# Antibody mutations against an HTH crp-type domain-containing protein from Corynebacterium glutamicum

Target: MQQHPTSTVEQRVAAALQHLDAKLGQIRQDGSSLLQVRLRRDDVAGMAGTTVESASRAMARMKKTGVIDSGREWIAITNHQALADLVAGL

Starting antibody Fv, numbered sequentially along each chain: VH: EVQLVQSGPEVKKPGASIKVSCRASGYILANYVITWVRQAPGQGLEWMGWIYALKDATNSAQKFQGRVTMTTDTSTSTAYMEVRSLRSDDTAVYYCARFYYYSGSYYYFSYWGQGTLVTVSS VL: DIVMTQSPLSLPVTLGQPASISCRSSRGLLNAEGINKLNWFQQRPGQSPRRLIHNASNRDSGVPDRFSGSGSRTDFTLKISRVEAEDVGVYYCMQDLLSTATFGQGTKVEIK

Folding the sequences together gives this model.
Amino acid sequence: MQQHPTSTVEQRVAAALQHLDAKLGQIRQDGSSLLQVRLRRDDVAGMAGTTVESASRAMARMKKTGVIDSGREWIAITNHQALADLVAGL
Amino acid sequence: EVQLVQSGPEVKKPGASIKVSCRASGYILANYVITWVRQAPGQGLEWMGWIYALKDATNSAQKFQGRVTMTTDTSTSTAYMEVRSLRSDDTAVYYCARFYYYSGSYYYFSYWGQGTLVTVSS
Amino acid sequence: DIVMTQSPLSLPVTLGQPASISCRSSRGLLNAEGINKLNWFQQRPGQSPRRLIHNASNRDSGVPDRFSGSGSRTDFTLKISRVEAEDVGVYYCMQDLLSTATFGQGTKVEIK
């Protein structure tokens, strides 16, 4: 995933999640995607070019707003359009 | 308001195919899963499959794999479900539905088309 | 496929009295998020179905509070606390645990 030079941590984390969803997501019938492999927050942080702490904070905000849901070793994309909006900085 | 309006009833012969349309209004069709369900006369509901245009993804019940194709046309906000090689036991009312409104909202609705009766007879 | 079994299949009821419908699945319906993926639908005579309950116990918007869902894992119940004439119809449970779904056989509710 190519990162935008002026992108925020939230934009880069959203883009990383969108990329992972495209490659690995298992779409469930309610429109959510479960990322198919055990996925840890440090994997997302590495893809987004940020720290685990910063990625975790961005993901916690996304969880609060219903963009994702998550547990210890899984992530679900629960609103794909909202994720795309975050990537775009909207 | 969200509406799903389906094509009218059809009569088909065995071996033919049917393509049922489902026109969505009040939302962006591609952003939500459209589910297809059928109901043979006097019988219960039978899940057929779903299409999610945003993710370019479909899935269907095993009994329909190889015979059913689901598509969308975003320019007309219309979902389609096609059943090939029709048999008399494919006679049913076919519904399109959107069961999932917001994954991040506590307001949940189901939206259903009015149903399309497809009769397969010689 | 996950098999969904409803009981009873026919349920004559008296207006104003409670009614209860059971649904049993062939496997547990708890998903990765810890949510039981079980839905209840109502189909009134001559109408399209509508969802009453999602995630085992959550009423959909606009559904009267006389409808309640309970249960977990493999055993689920839909209750109507006080049956009204408009509750006549067929009720279906449906699992939506993963990427496919399965309906139960349906329970026909009729007024005695």

Every structure and outcome here is a computed prediction, and no binding has been measured.

## Heavy-chain Y52T and G104S, light-chain S99N

Binding after these three mutations is predicted to be weaker than for the starting design, which remains the parent. Heavy-chain Y52, in CDR-H2, rests against target G31 and hydrogen-bonds to target H80. The shorter threonine does neither and only grazes target I27. The other two positions make marginal contact before and after, while light-chain L98 loses its backbone-to-backbone hydrogen bond with target Q29. Losing the tyrosine is a plausible cause, though it is not isolated here.

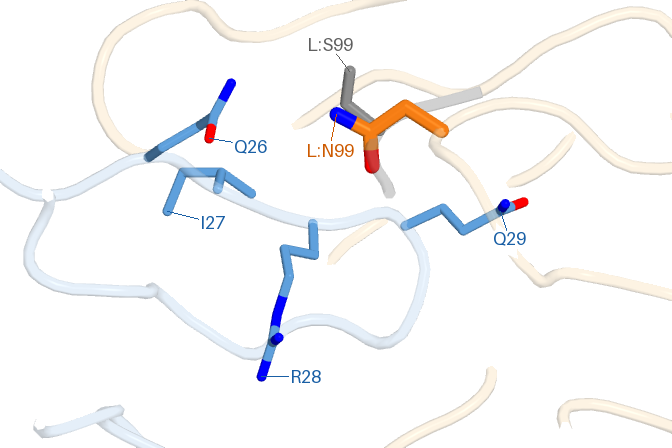
Light-chain S99N beside target Q26, I27, R28 and Q29, with the old side chain in gray, the new one in orange and target residues in blue. These views use one predicted model apiece and draw its polar contacts as dashes; the discussion ignores those that don't recur across predictions.

## Heavy-chain N31T and Y100G, light-chain A101P

Swapping in these mutations is expected to leave the antibody a much weaker binder. In the parent, heavy-chain N31 lies against target Q81, heavy-chain Y100 covers target Q29 and D30, and light-chain A101 brushes target Q29. Glycine removes the aromatic ring and proline constrains CDR-L3. The variant cannot be placed reliably on the target, so its contacts cannot tell us which change matters.

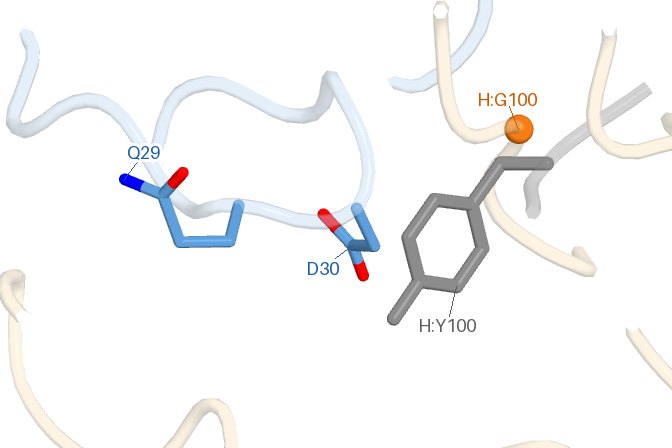
Heavy-chain Y100G with target Q29 and D30.

## Heavy-chain Y52N and Y100I, light-chain Q95Y

Modelled binding for this combination suffers greatly, and no dependable complex emerges. Both heavy-chain tyrosines, which meet target G31 and H80 and the target's Q29–D30 loop, give way to smaller side chains. Light-chain Q95, only lightly in contact with target Q29, becomes bulkier. Lost aromatic surface and added crowding are both possible explanations.

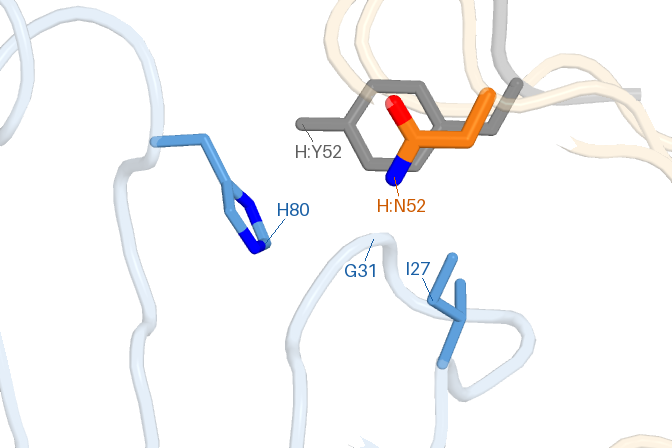
Heavy-chain Y52N with target I27, G31 and H80.

## Heavy-chain V33F, W50N and L54H

If the antibody undergoes these mutations, its complex is predicted to form far less readily, with no well-defined binding position. In the parent, heavy-chain W50 spreads across target I27 and Q29, a surface that asparagine is too small to cover. Heavy-chain V33 skims target Q29, D30 and G31, where a phenylalanine may not fit, and heavy-chain L54 supplies a nonpolar contact with target H80 that histidine would make more polar. Any of the three could contribute.

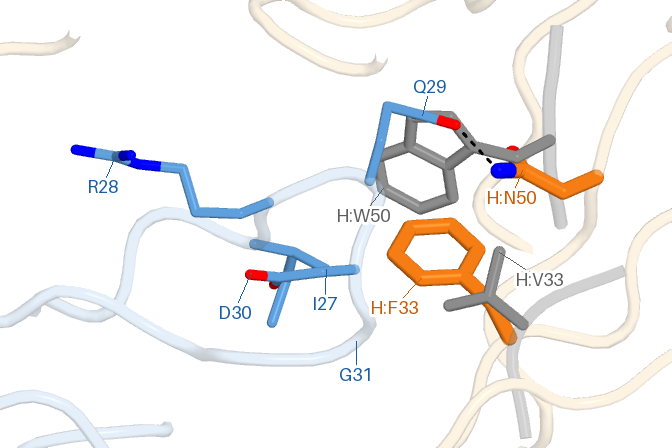
Heavy-chain V33F and W50N beside the target stretch from I27 to G31.

## Heavy-chain K55E and Y100M, light-chain N31K

For these mutations, the computed call is much weaker binding than the parent's. Heavy-chain K55 forms a salt bridge with target D21 and lies against target I27 and H80, so glutamate would turn an attraction into a repulsion. The variant also loses the heavy-chain Y100 ring and puts a lysine at light-chain 31, near the positive target R28. With no trustworthy structure for the complex, these explanations remain inferences.

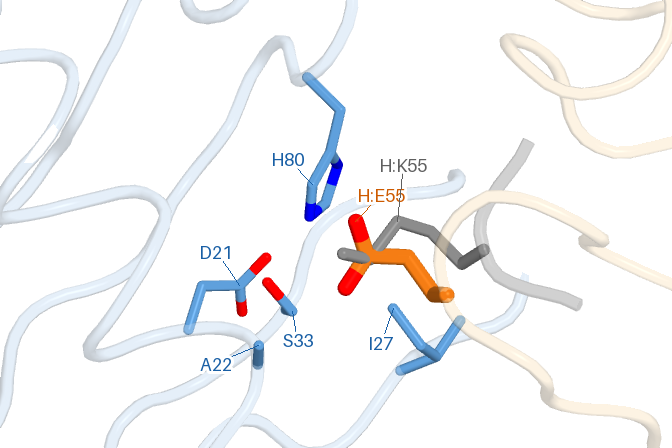
Heavy-chain K55E with target D21, I27 and H80.

## Heavy-chain V33E, L54T and G104D

Binding after these substitutions is expected to be far weaker, and the model settles on no convincing arrangement. Glutamate at heavy-chain 33 would bring a negative charge close to target D30, and threonine at heavy-chain 54 offers target H80 less nonpolar surface than leucine. Heavy-chain G104, which just reaches target G66, gains a charge and loses flexibility. Their effects cannot be separated.

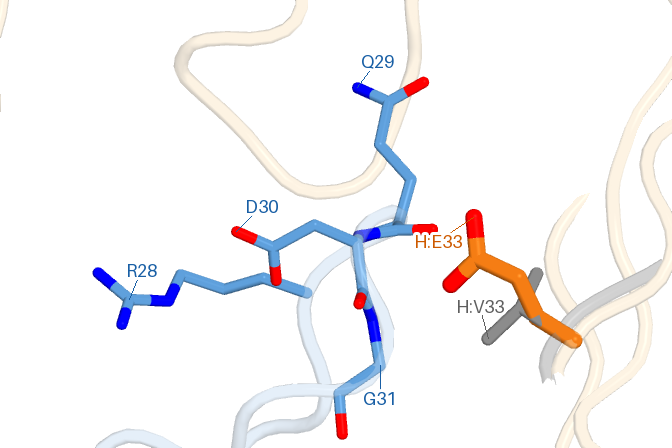
Heavy-chain V33E, with the variant laid onto the parent's pose, beside target R28, Q29, D30 and G31.

## Heavy-chain Y108T

Swapping in heavy-chain Y108T is predicted to leave the antibody about as good a binder, and the parent is kept. Neither side chain at this CDR-H3 position makes lasting contact with the target, which probably explains the tolerance. A residue can belong to a CDR without belonging to the interface.

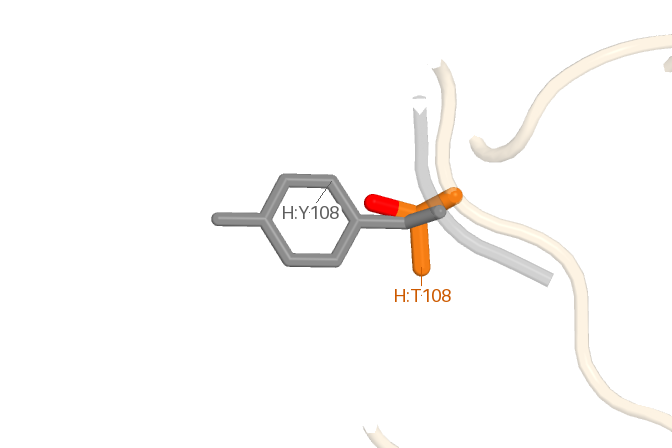
Heavy-chain Y108T, with no target residue close enough to be drawn.

## Heavy-chain G104T, light-chain L98R and S99R

Evaluated together, these mutations hurt predicted binding. Light-chain 98 keeps its backbone-to-backbone hydrogen bond with target Q29 but loses another backbone bond to that residue. Light-chain R99 gains a hydrogen bond to the backbone of target I27, and heavy-chain 104 stays peripheral. Adding arginines near target R28 may be electrostatically costly, and a new hydrogen bond does not guarantee a net gain.

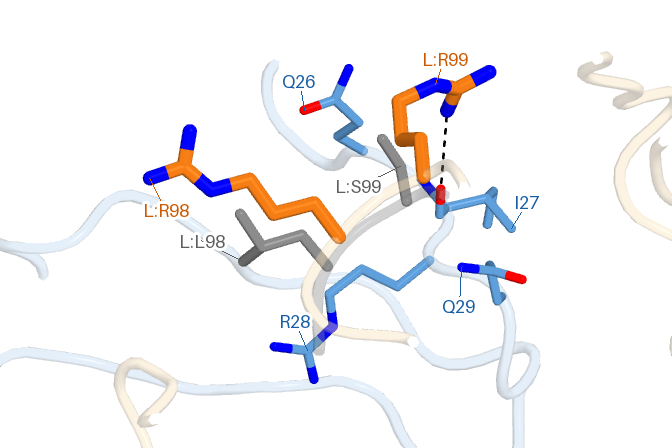
Light-chain L98R and S99R with target Q26, I27, R28 and Q29.

## Heavy-chain Y100R, light-chain T100N and A101P

With these mutations, the complex is expected to form less readily. Arginine at heavy-chain 100 might seem a good partner for target D30, but it only grazes that residue and target N79, giving up the tyrosine's packing. Light-chain P101 now sits against target Q29, yet light-chain 96, 98 and 100 all lose interactions with that glutamine. The loosened grip on this target loop may outweigh the new packing.

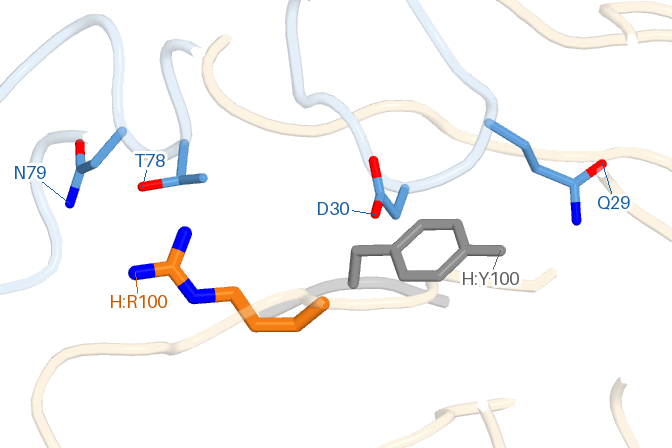
Heavy-chain Y100R with target Q29, D30, T78 and N79.

## Heavy-chain L54F

The prediction for heavy-chain L54F is improved binding, and this variant becomes the parent. Leucine lies against target H80, whereas phenylalanine reaches both H80 and Q81 on the same target helix. Because this mutation comes alone, the gain belongs to it. The broader, flat ring probably covers more of the helix surface.

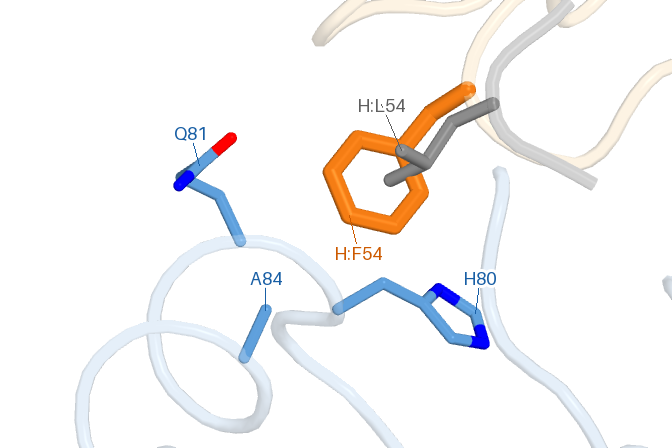
Heavy-chain L54F with target H80, Q81 and A84.

## Light-chain L97E

Binding after light-chain L97E is predicted to be about the same, so the parent keeps its leucine. That CDR-L3 residue only brushes target Q29, and glutamate makes no persistent contact. Light-chain D96 and T100 let go of target Q29 while heavy-chain W47 moves against it, suggesting that this glutamine can exchange some partners at little cost.

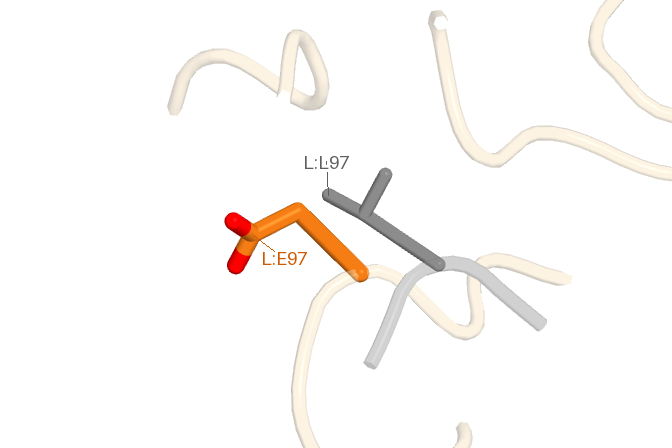
Light-chain L97E, with no target residue near enough to appear.

## Heavy-chain Y52F and Y100R, light-chain A32L

Introducing these mutations is expected to make the antibody a weaker binder. Heavy-chain F52 lies against target I27 and H80 but lacks the hydroxyl for hydrogen bonding to the histidine. Heavy-chain R100 again fails to reproduce the tyrosine's packing, and light-chain 32 trades target W74 for target Q36. The antibody also shifts on the target, so the loss is hard to assign to one site.

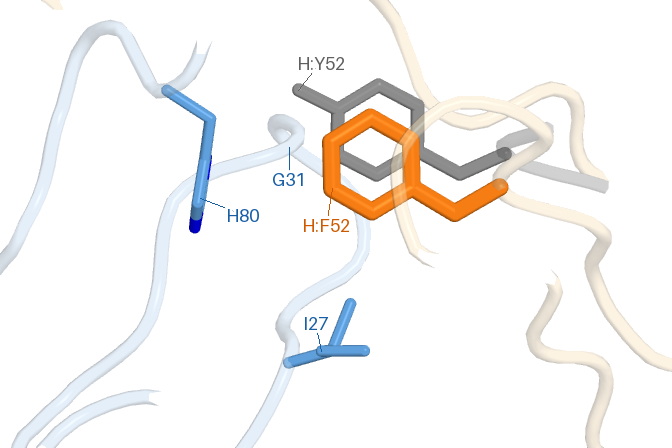
Heavy-chain Y52F with target I27, G31 and H80.

## Heavy-chain K55N

Tested alone, heavy-chain K55N greatly harms predicted binding. The short, neutral asparagine loses the salt bridge to target D21 and the packing against target H80, and hardly reaches target I27. A new hydrogen bond from heavy-chain T35 to target Q29 does not compensate. Together with the K55E variant, this suggests that the site needs lysine's positive charge, its length, or both.

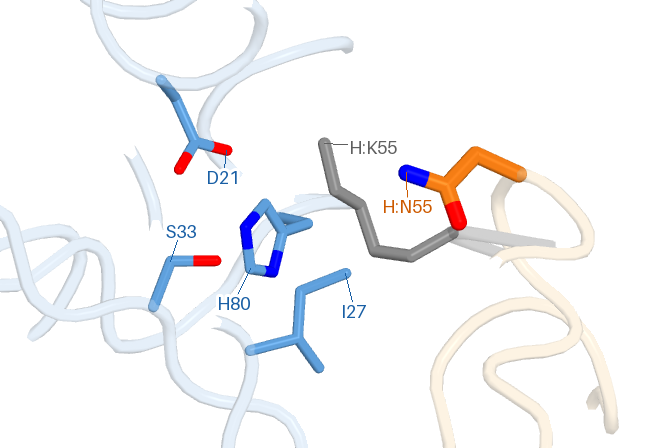
Heavy-chain K55N with target D21, I27, S33 and H80.

## Light-chain L98I

If the antibody undergoes light-chain L98I, the modelled complex forms far less readily. The backbone-to-backbone hydrogen bond with target Q29 disappears, and isoleucine holds no stable contact. Heavy-chain K55 and Y102 also come away from target H80 and N79, despite new packing elsewhere. Isoleucine branches closer to the backbone than leucine and may disturb the shape of CDR-L3. That would fit the earlier arginine, which lacks this branch and keeps the bond.

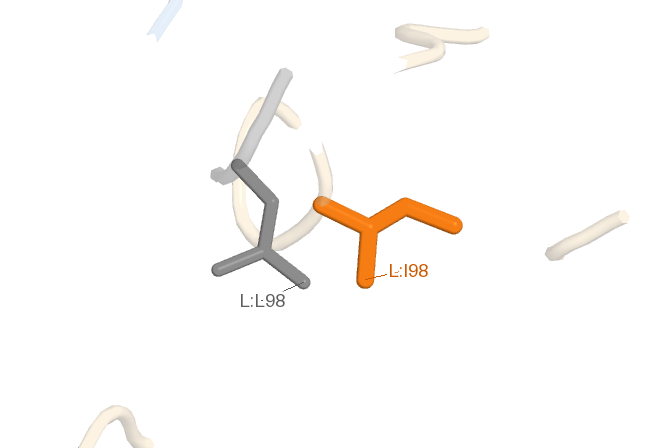
Light-chain L98I, with no target residue within drawing range.

## Heavy-chain N31M

For heavy-chain N31M, the computed call is a large loss of binding, with no credible placement on the target. This CDR-H1 asparagine rests against target Q81, and methionine is longer and lacks its polar amide. One modest contact does not readily explain so large an effect. Since the variant containing heavy-chain N31T also fares badly, asparagine itself may help shape the loop.

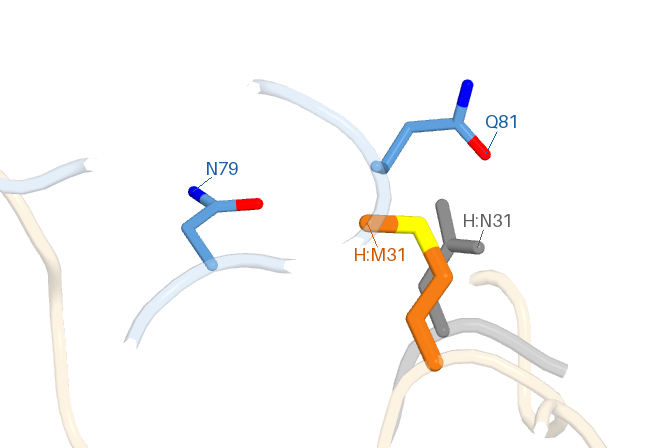
Heavy-chain N31M with target N79 and Q81.

## Heavy-chain Y102R and F109S, light-chain K37R

Binding after these mutations is predicted to be stronger, and all three are carried forward. Light-chain K37 forms a salt bridge with target D30 in the starting design but only grazes it in the current parent. Arginine restores that bridge, although it also approaches the positive target R28. Heavy-chain R102 largely gives up the tyrosine's contact with target N79, and heavy-chain 109 stays off the interface. Heavy-chain T35 and F99 engage target Q29 as light-chain D96 and T100 release it. The salt bridge and this repacking are plausible contributors, but no mutation can be credited alone.

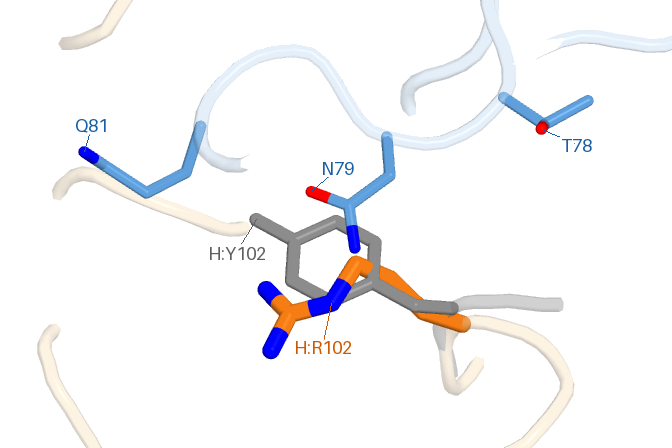
Heavy-chain Y102R with target T78, N79 and Q81.

## The final design

The best design carries heavy-chain L54F, Y102R and F109S with light-chain K37R. Its predicted binding is far better than the starting design's, and its modelled interface is moderately confident.

Final sequence: VH: EVQLVQSGPEVKKPGASIKVSCRASGYILANYVITWVRQAPGQGLEWMGWIYAFKDATNSAQKFQGRVTMTTDTSTSTAYMEVRSLRSDDTAVYYCARFYYRSGSYYYSSYWGQGTLVTVSS VL: DIVMTQSPLSLPVTLGQPASISCRSSRGLLNAEGINRLNWFQQRPGQSPRRLIHNASNRDSGVPDRFSGSGSRTDFTLKISRVEAEDVGVYYCMQDLLSTATFGQGTKVEIK

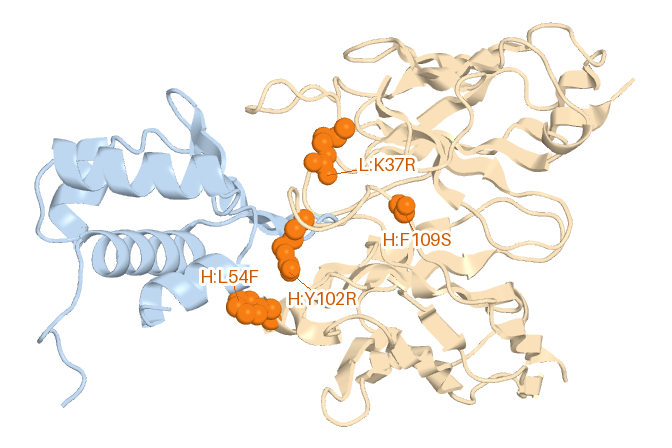
The whole final complex, with the target in pale blue, the antibody in pale orange and side chains that differ from the start as orange spheres.

## What this target wants from a binder

The predictions favor surrounding target Q29 with both packing and hydrogen bonds. In the final model, heavy-chain V33, W50 and F99 pack against it, while heavy-chain T35 and W47 supply hydrogen bonds. Target H80 and Q81 suit aromatic side chains, with phenylalanine at heavy-chain 54 and a hydrogen-bonding tyrosine at heavy-chain 52.

The favored designs also complement the target's charges. Heavy-chain K55 pairs with target D21, light-chain R37 with target D30, and light-chain E33 with target R28. Light-chain A32 and E33 also lie against target W74.

The clearest changes to avoid are heavy-chain K55N, heavy-chain N31M and light-chain L98I, each very costly on its own in the predictions. Keep lysine, asparagine and leucine at those positions, with the leucine ending up against target Q26. Replacing heavy-chain W50, Y52 or Y100 also looks unfavorable, though those changes always come with others. Heavy-chain 108 and light-chain 97, which make little or no contact, tolerate the substitutions tried but show no predicted gain.